# A minibinder against a Planococcaceae DUF2750 protein

The starting design is a 93-residue minibinder that lays a short strand along a strand of its target, a DUF2750 domain-containing protein from Planococcaceae, and rests its third helix on a neighboring patch. All structures and outcomes here are computed predictions, not laboratory measurements.

Target sequence: MREKEAVRMKKELHELTRLPADTRYEVFLHTVVESKQVWGLFQEGWATAEDSKGAQRIFFWPSEEFAQQQATKEWPGFTPKPIALDEFMEAWLPGLEKDEIQISVFSTAKDEILVEAETLLEDLEDLESEA

Starting binder sequence: QYGMSKERFESMLRAMRKIRKALKKAYEEGKIIDIFEILEEFFKEAFGGITIIINPDDFDDIEELAEYLEEFEKSFEEKLEFYEEYFKKREEQ

A model of the two together, with the target as the first chain:
């Protein structure tokens, strides 16, 4: 890849992560429905975090490229790992809801988008019904 | 996406503009306000179903925070314009 093209691609990825959180949520939904995949970060376990009150959250990104960008910055040693969308919706989201684990969608250094697993499932189902 | 009304987009835009003006005014007057708590509470009200958690440590100054809010305002303006064009097309059918 020529230097000019590499700089342009890096700028385009950077611009997408600067989108406001509500737009990034919409981008996540559309991207995963189109690709049929959801991307987490994995190193002997999935990338998760716990708040000061003990509540857990798990992290997902809309594509391998965005997950890799966050691995480099926030999750050293983790690598992107896909989950098929049908498995995500049928098994993961119900399990996360039962365990009271929230989902951080398309997080960046400046902010996170937290959503309940049931809400995310409903939004994905609604979007698939429009396809 | 299609479940959010025009009125909700308009309400969110008005609220975001008010917050951005309050931020700039507090900065110009040299007053210190816990603006991040105000923003998170606003987002909780504005975005039913999702919660936006802001990381204060990743903002270098108040101008960077103002730019962050401006991106939300732009996004809402674009959504409102899209929504208005959508209704215009339906009337022309």
């Amino acid at each position: 890849m020529r230097e000019k093209e590499a700089v342009r691609m890096k700028k385009e990825l950077h611009e997408l992560t600067r989108l406001p959180a509500d737009t990034r949520y919409e981008v996540f939904l559309h991207t995963v429905v189109e690709s049929k995949q959801v991307w987490g970060l994995f190193q002997e376990g999935w990338a998760t975090a716990e708040d000061s009150k003990g509540a857990q959250r798990i992290f997902f990104w809309p594509s391998e490229e965005f997950a890799q960008q966050q691995a480099t910055k926030e999750w050293p040693g983790f690598t992107p790992k896909p989950i098929a969308l049908d498995e995500f919706m049928e098994a993961w989201l119900p399990g996360l809801e039962k365990d009271e684990i929230q989902i951080s969608v398309f997080s960046t250094a400046k902010d996170e988008i937290l959503v309940e697993a049931e809400t995310l499932l409903e939004d994905l189902e609604d979007l698939e019904s429009e396809a | 996406q299609y479940g959010m009304s025009k009125e909700r987009f308009e309400s969110m835009l008005r609220a975001m503009r008010k917050i951005r003006k309050a931020l700039k005014k507090a900065y110009e007057e040299g007053k210190i306000i816990d603006i991040f708590e105000i923003l998170e509470e606003f987002f909780k009200e504005a975005f039913g179903g999702i919660t936006i958690i802001i990381n204060p440590d990743d903002f270098d100054d108040i101008e960077e925070l103002a730019e962050y809010l401006e991106e939300f305002e732009k996004s809402f303006e674009e959504k409102l314009e899209f929504y208005e064009e959508y209704f215009k097309k339906r009337e022309e059918q």

Binder Thr51, Ile53 and Asn55 make backbone hydrogen bonds with target Leu114, Glu112 and Lys110, respectively. Binder Ile50 sits against target Tyr25, Ile113 and Val115, while Asp58, Phe59, Glu64 and Tyr68 gather around the target's Lys110. The third helix continues across target residues 20 to 23. All mutations are in the binder, and the starting design is the current lead until a mutant outranks it.

## The paired strand and the third helix

The first mutant combines Thr51 to Gly, Ile53 to Thr and Phe76 to Tyr. Thr51 and Ile53 pair with the target strand, Ile53 also leans on target Leu114, and Phe76 only grazes target Asp22. Predicted affinity is much lower, and no reliable pose emerges. Glycine favors strands poorly and may loosen the pairing, though its effect is not isolated.

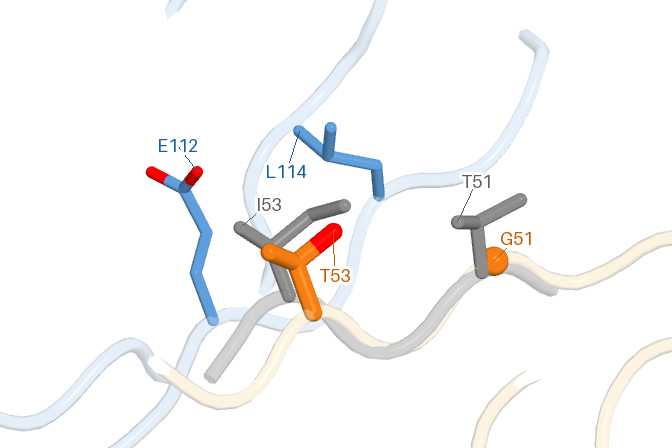
Ile53 to Thr and Thr51 to Gly beside target Glu112 and Leu114, with old side chains gray, new ones orange and target residues blue. Only one of the repeated predictions is pictured each time, with dashes for its possible hydrogen bonds; the text counts only contacts that most of the models share.

Thr51 to Gly and Phe76 to Tyr are next joined by Phe72 to Asn, replacing a ring that covers target Pro20 and Ala21. This mutant comes out far behind in the prediction, again without a settled placement. The glycine remains a suspect, but the tyrosine is also common to both mutants.

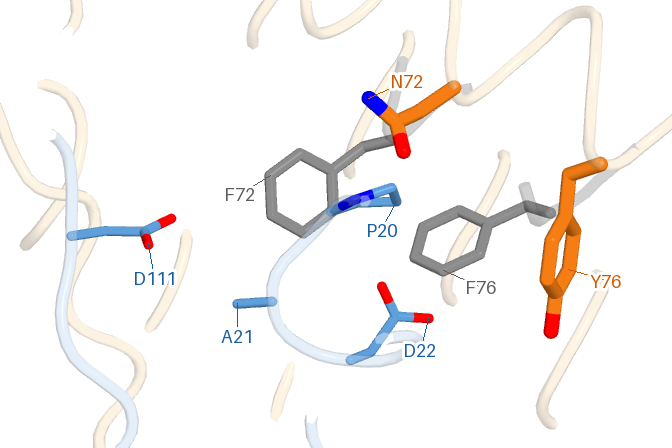
Phe72 to Asn and Phe76 to Tyr near target Pro20, Ala21 and Asp22, with the mutant overlaid on the earlier pose.

Another mutant carries Gln1 to Glu, Tyr68 to Glu, Ser75 to Val and Lys79 to Leu. Gln1 has no lasting contact. Tyr68 packs against target Lys110 and hydrogen-bonds to Asp111, Ser75 meets target Pro20 and Thr23, and Lys79 forms a salt bridge with target Asp22. It is expected to be a much weaker binder, and its position is uncertain. Removing that bridge and placing a carboxylate near Asp111 could both be costly.

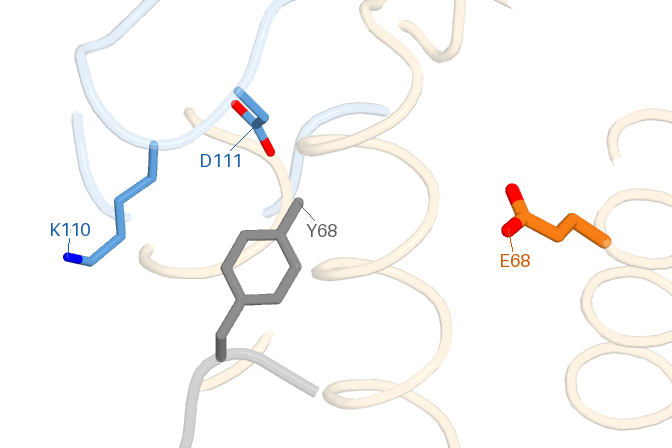
Tyr68 to Glu near target Lys110 and Asp111, overlaid on the earlier pose.

Phe47 to Met, Glu71 to Pro and Phe76 to Gln come together. Phe47 rests on target Asp22, which Phe76 brushes, and Glu71 lightly touches target Arg18 and Pro20. Predicted affinity decreases sharply, leaving no dependable pose. Proline probably disturbs the helix, and losing two aromatic rings may add to the damage.

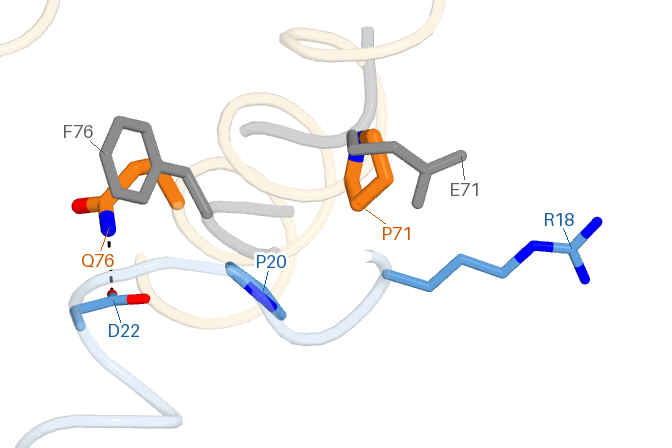
Glu71 to Pro and Phe76 to Gln near target Arg18, Pro20 and Asp22.

Phe47 to Gln, Ile53 to Val and Ile54 to Tyr alter the ring on target Asp22, the side chain on target Leu114, and a residue at the fringe of target Lys110 and Asp111. The mutant falls well behind in the prediction and cannot be placed with confidence. Valine and tyrosine both suit strands, so the missing ring or crowding at position 54 seems likelier than poor strand preference.

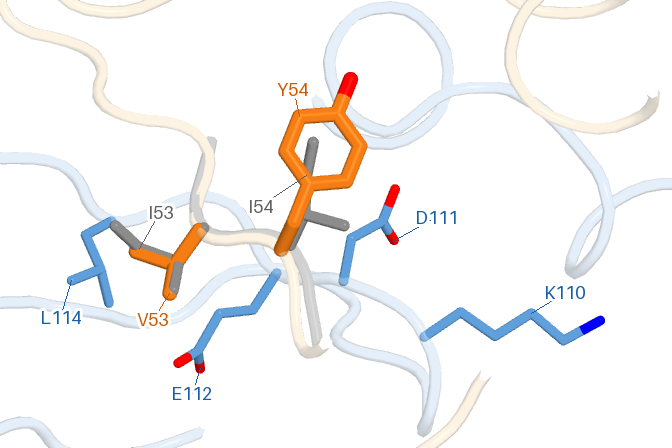
Ile53 to Val and Ile54 to Tyr alongside target Lys110, Asp111, Glu112 and Leu114.

## Around target Lys110 and Asp111

Ile53 to Lys is paired with Asn55 to Asp. Ile53 contacts target Glu112 and Leu114, while Asn55 hydrogen-bonds to the backbone of target Ala109 and Lys110. Predicted affinity is lower, with no clear binding geometry. Aspartate lacks asparagine's side-chain hydrogen-bond donor, which may matter against this loop.

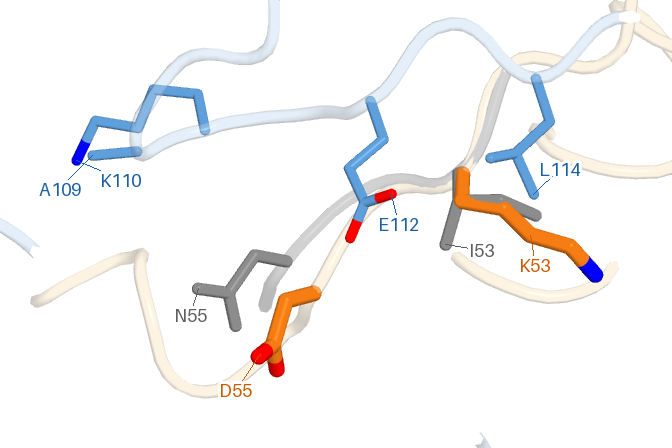
Ile53 to Lys and Asn55 to Asp with target Ala109, Lys110, Glu112 and Leu114.

The next mutations are Ile52 to Tyr, Asp58 to Glu and Phe72 to Met. Ile52 sits between target Ala21 and Asp111, Asp58 touches target Ala109 and bridges to Lys110, and Phe72 covers target Pro20 and Ala21. A weaker binder is expected, and the pose is unresolved. Tyrosine may be too bulky for the space isoleucine fills.

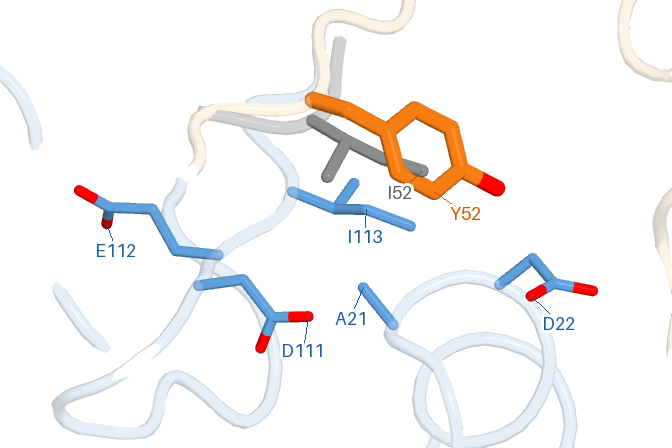
Ile52 to Tyr among target Ala21, Asp22, Asp111 and Ile113.

Phe59 to Arg, Tyr68 to Glu and Phe72 to Tyr change both rings flanking target Lys110 and the one over target Pro20. Predicted affinity decreases steeply, and no trustworthy complex forms. Arg59 would put a positive charge near the lysine and Glu68 a negative one near target Asp111, so repulsion is plausible.

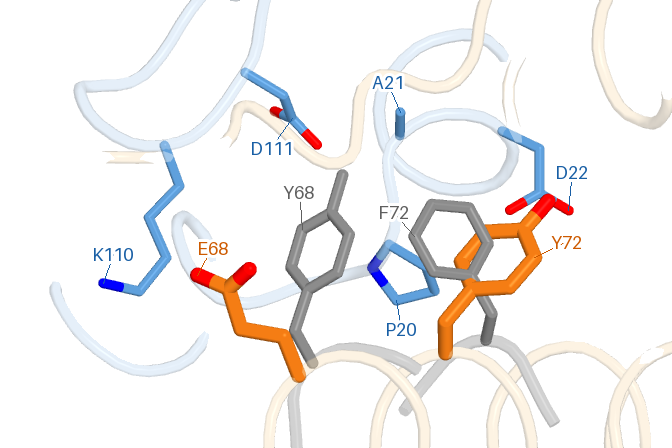
Phe72 to Tyr and Tyr68 to Glu near target Pro20, Ala21, Lys110 and Asp111, overlaid on the earlier pose.

## The strand and its flanking loops

Gln1 to Trp changes a residue with no regular contact, and Ile53 to Thr shortens the side chain on target Leu114. The pair comes out far behind in the prediction, without a convincing pose. The contacts do not reveal which mutation is responsible.

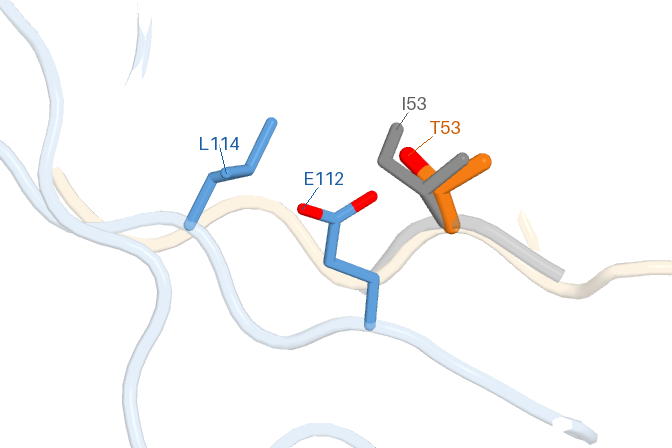
Ile53 to Thr next to target Glu112 and Leu114.

Gly49 to Lys, Ile50 to Leu and Asp58 to Gly act on either side of the strand. Gly49 hardly reaches target Val115 and Thr119, Ile50 fills the patch at target Tyr25, Ile113 and Val115, and Asp58 contacts target Ala109 and Lys110. Predicted affinity increases, and this mutant becomes the current lead. Lys49 lies against target Thr119 and forms a salt bridge with Asp123, while Leu50 keeps the hydrophobic contacts. Gly58 gives up the salt bridge to Lys110 but retains a backbone hydrogen bond. The new charge pair is a likely contributor, although the three mutations are not tested separately.

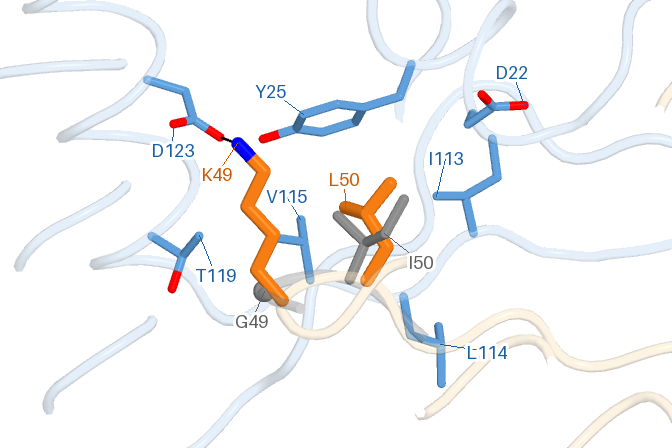
Ile50 to Leu and Gly49 to Lys with target Tyr25, Ile113, Val115, Thr119 and Asp123.

## The helix face over target Pro20

On this background, Glu71 to Tyr and Phe72 to Leu replace a residue skimming target Arg18 and Pro20 and a ring on target Pro20 and Ala21. The mutant is expected to be a weaker binder. Both new side chains touch Pro20, and position 72 loses Ala21. Binder Ile53 gains packing with target Glu112, as do Phe76 and Lys79 with target Asp22, so the contacts offer no clear explanation.

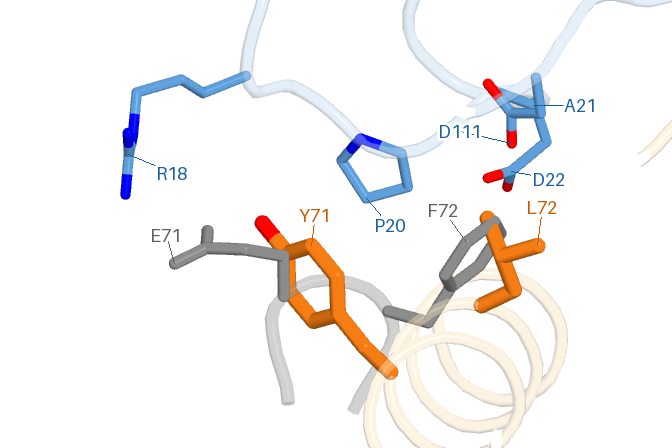
Phe72 to Leu and Glu71 to Tyr near target Arg18, Pro20 and Ala21.

Glu64 to Pro, Tyr68 to Arg and Ser75 to Asp affect a salt bridge to target Lys110, the ring at target Lys110 and Asp111, and a hydrogen bond to target Thr23. Predicted affinity is far lower, and the binder has no well-defined position. Proline may distort the helix while removing the bridge, and arginine may be repelled by Lys110.

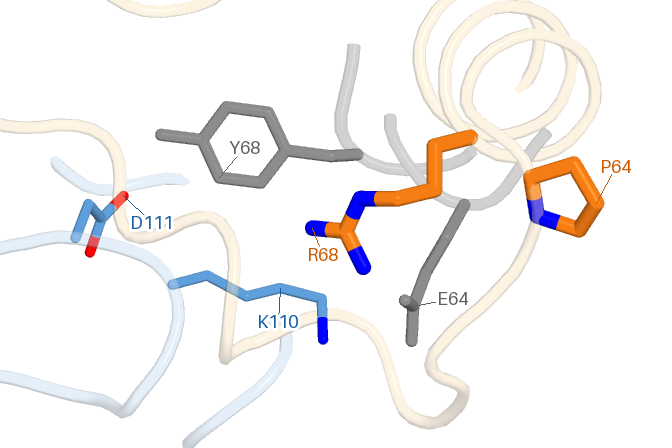
Tyr68 to Arg and Glu64 to Pro near target Lys110 and Asp111, overlaid on the earlier pose.

Ile53 to Thr, Glu71 to Ile, Ser75 to Val and Phe76 to Tyr are then combined. In the current lead, Ile53 meets target Glu112 and Leu114, Glu71 grazes target Arg18 and Pro20, Ser75 hydrogen-bonds to target Thr23, and Phe76 has no persistent partner. This mutant comes out ahead in the prediction, and all four mutations are carried forward. Ile71 packs against Arg18, Val75 against Pro20, and Tyr76 against Pro20 and Asp22, with a hydrogen bond to Asp22. Thr53 keeps its backbone pairing but lets go of Leu114, and binder Tyr68 stops packing on target Asp111. Broader coverage around Pro20 probably outweighs these losses. Thr53, Val75 and Tyr76 all appeared in earlier losing mutants, so their value seems to depend on the surrounding sequence.

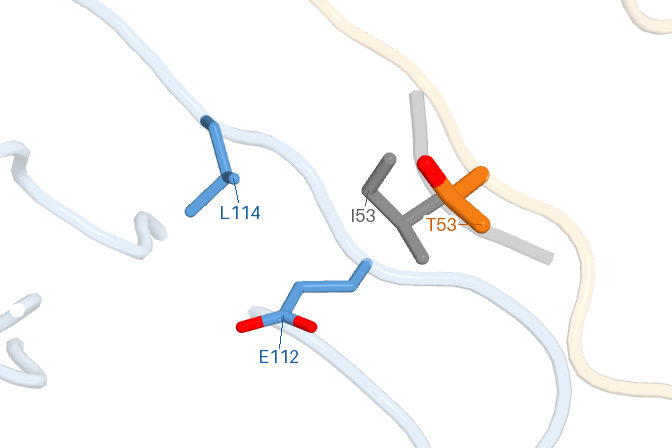
Ile53 to Thr in this combination, beside target Glu112 and Leu114.

## The strand and the supporting helices

Arg8 to Asn alters a residue without steady target contact, and Thr51 to Val alters one paired with target Leu114. Predicted affinity decreases. Val51 preserves the backbone bond and Asn8 finds no partner, while binder Phe72 picks up target Pro20 and Lys79 bridges to target Glu26. These contacts do not account for the decline.

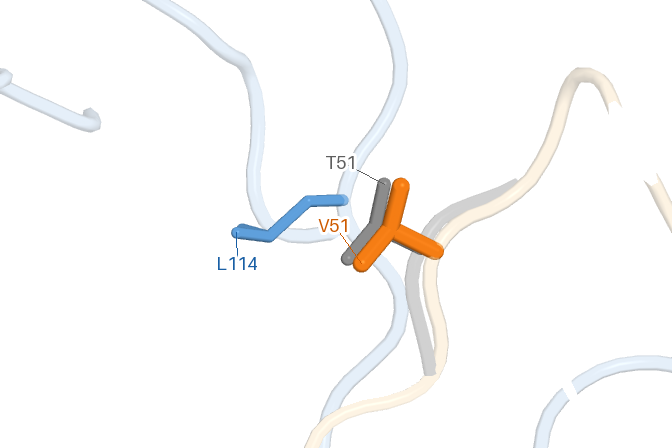
Thr51 to Val opposite target Leu114.

Ser5 to Ile, Arg8 to Gly and Leu39 to Ile all lie outside the regular interface. The mutant comes out behind in the prediction. None of the new residues engages the target. Binder Gly58, Tyr68 and Phe72 gain contacts with target Lys110, Asp111 and Pro20, respectively, but Lys79 loses its bridge to target Asp22. An indirect effect on the fold is possible, particularly with glycine in the first helix.

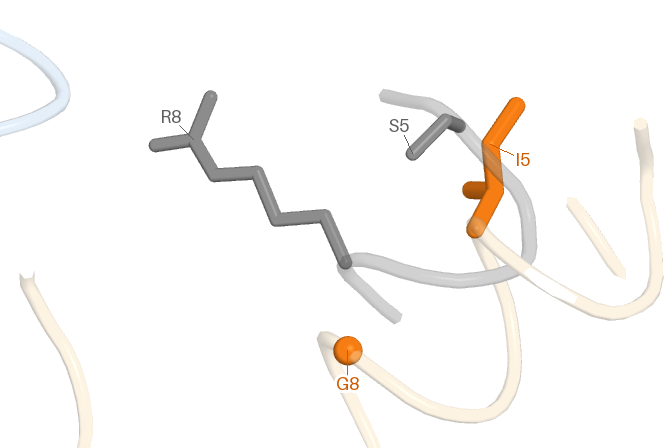
Arg8 to Gly and Ser5 to Ile, with the old binder overlaid on the new pose and no target residue near enough to show.

## The loop before the strand and the nearby helix face

Phe47 to Arg, Lys49 to Trp, Leu50 to Ser and Tyr76 to Asn come as a set. Phe47 and Tyr76 contact target Asp22, with Tyr76 also on Pro20. Lys49 reaches target Thr119 and Asp123, and Leu50 covers target Asp22, Tyr25, Ile113 and Val115. A much weaker binder is expected. None of the replacements holds a steady contact. Binder Ile52 shifts from target Ala21 to Asp22 and Ile113, Tyr68 shifts its packing from target Lys110 to Asp111, and Val75 leaves Pro20. Losing hydrophobic and polar anchors together probably unseats this side of the interface.

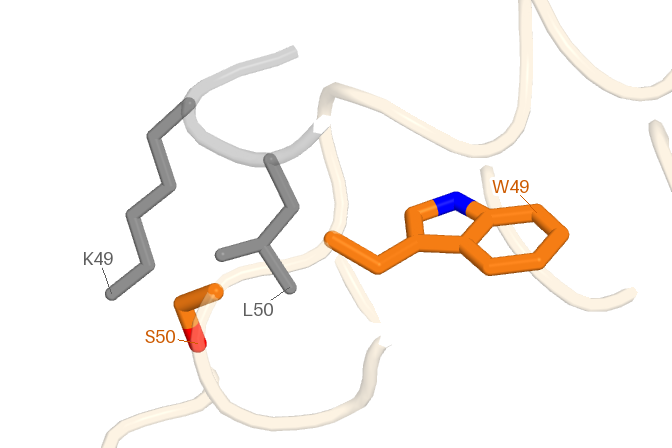
Lys49 to Trp and Leu50 to Ser, with the old binder overlaid on the new pose and no target residue within drawing range.

Gly48 to Pro and Phe72 to Asn change two residues that have no steady target contact in the current lead. Predicted affinity is higher, and both are kept. Asn72 rests on target Pro20, and binder Lys79 adds a salt bridge to target Glu26, while Glu64 loses packing against target Lys110 but keeps its bridge. Pro48 makes no lasting contact and may stiffen the loop. Asn72 was part of an earlier losing mutant, so context may matter here too, and neither mutation can be credited alone.

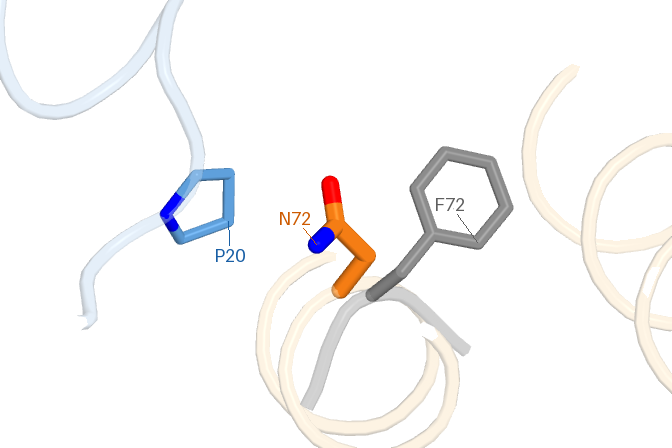
Phe72 to Asn beside target Pro20.

## What the predictions favor

That last mutant is the best overall, with a confidently modelled interface and predicted affinity far above the start. It carries Gly48 to Pro, Gly49 to Lys, Ile50 to Leu, Ile53 to Thr, Asp58 to Gly, Glu71 to Ile, Phe72 to Asn, Ser75 to Val and Phe76 to Tyr.

Final binder sequence: QYGMSKERFESMLRAMRKIRKALKKAYEEGKIIDIFEILEEFFKEAFPKLTITINPDGFDDIEELAEYLEINEKVYEEKLEFYEEYFKKREEQ

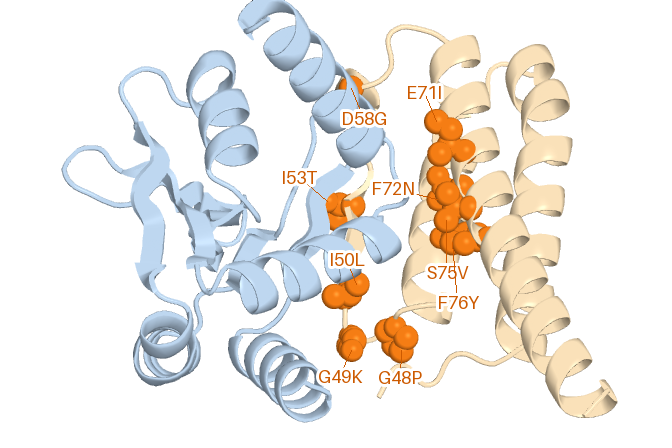
The final complex, with the target pale blue, the binder pale orange and side chains that differ from the start as orange spheres.

The predictions favor a binder strand whose positions 51 and 53 pair with target Leu114 and Glu112, followed by Asn55 bonding to the target's Ala109 and Lys110. Position 50 suits an aliphatic side chain against target Tyr25, Ile113 and Val115, and position 52 a compact one on target Ala21. Binder Phe59, Glu64 and Tyr68 give target Lys110 aromatic packing and an opposite charge, with Tyr68 also bonding to Asp111.

Along the helix, the favored combination puts branched nonpolar residues at 71 and 75 against target Arg18 and Pro20, asparagine at 72, and tyrosine at 76 to cover Pro20 and bond to target Asp22. Complementary charges line the edges: binder Lys49 with target Asp123, binder Glu67 with target Arg18, and binder Lys79 with target Asp22 and Glu26.

The predictions argue against glycine in the paired strand, proline in the contacting helix, charged replacements for Tyr68, and giving up Phe47 or the hydrophobic residue at 50. Each of these was tried only alongside other mutations, so they are cautions about combinations and do not establish any single residue's effect.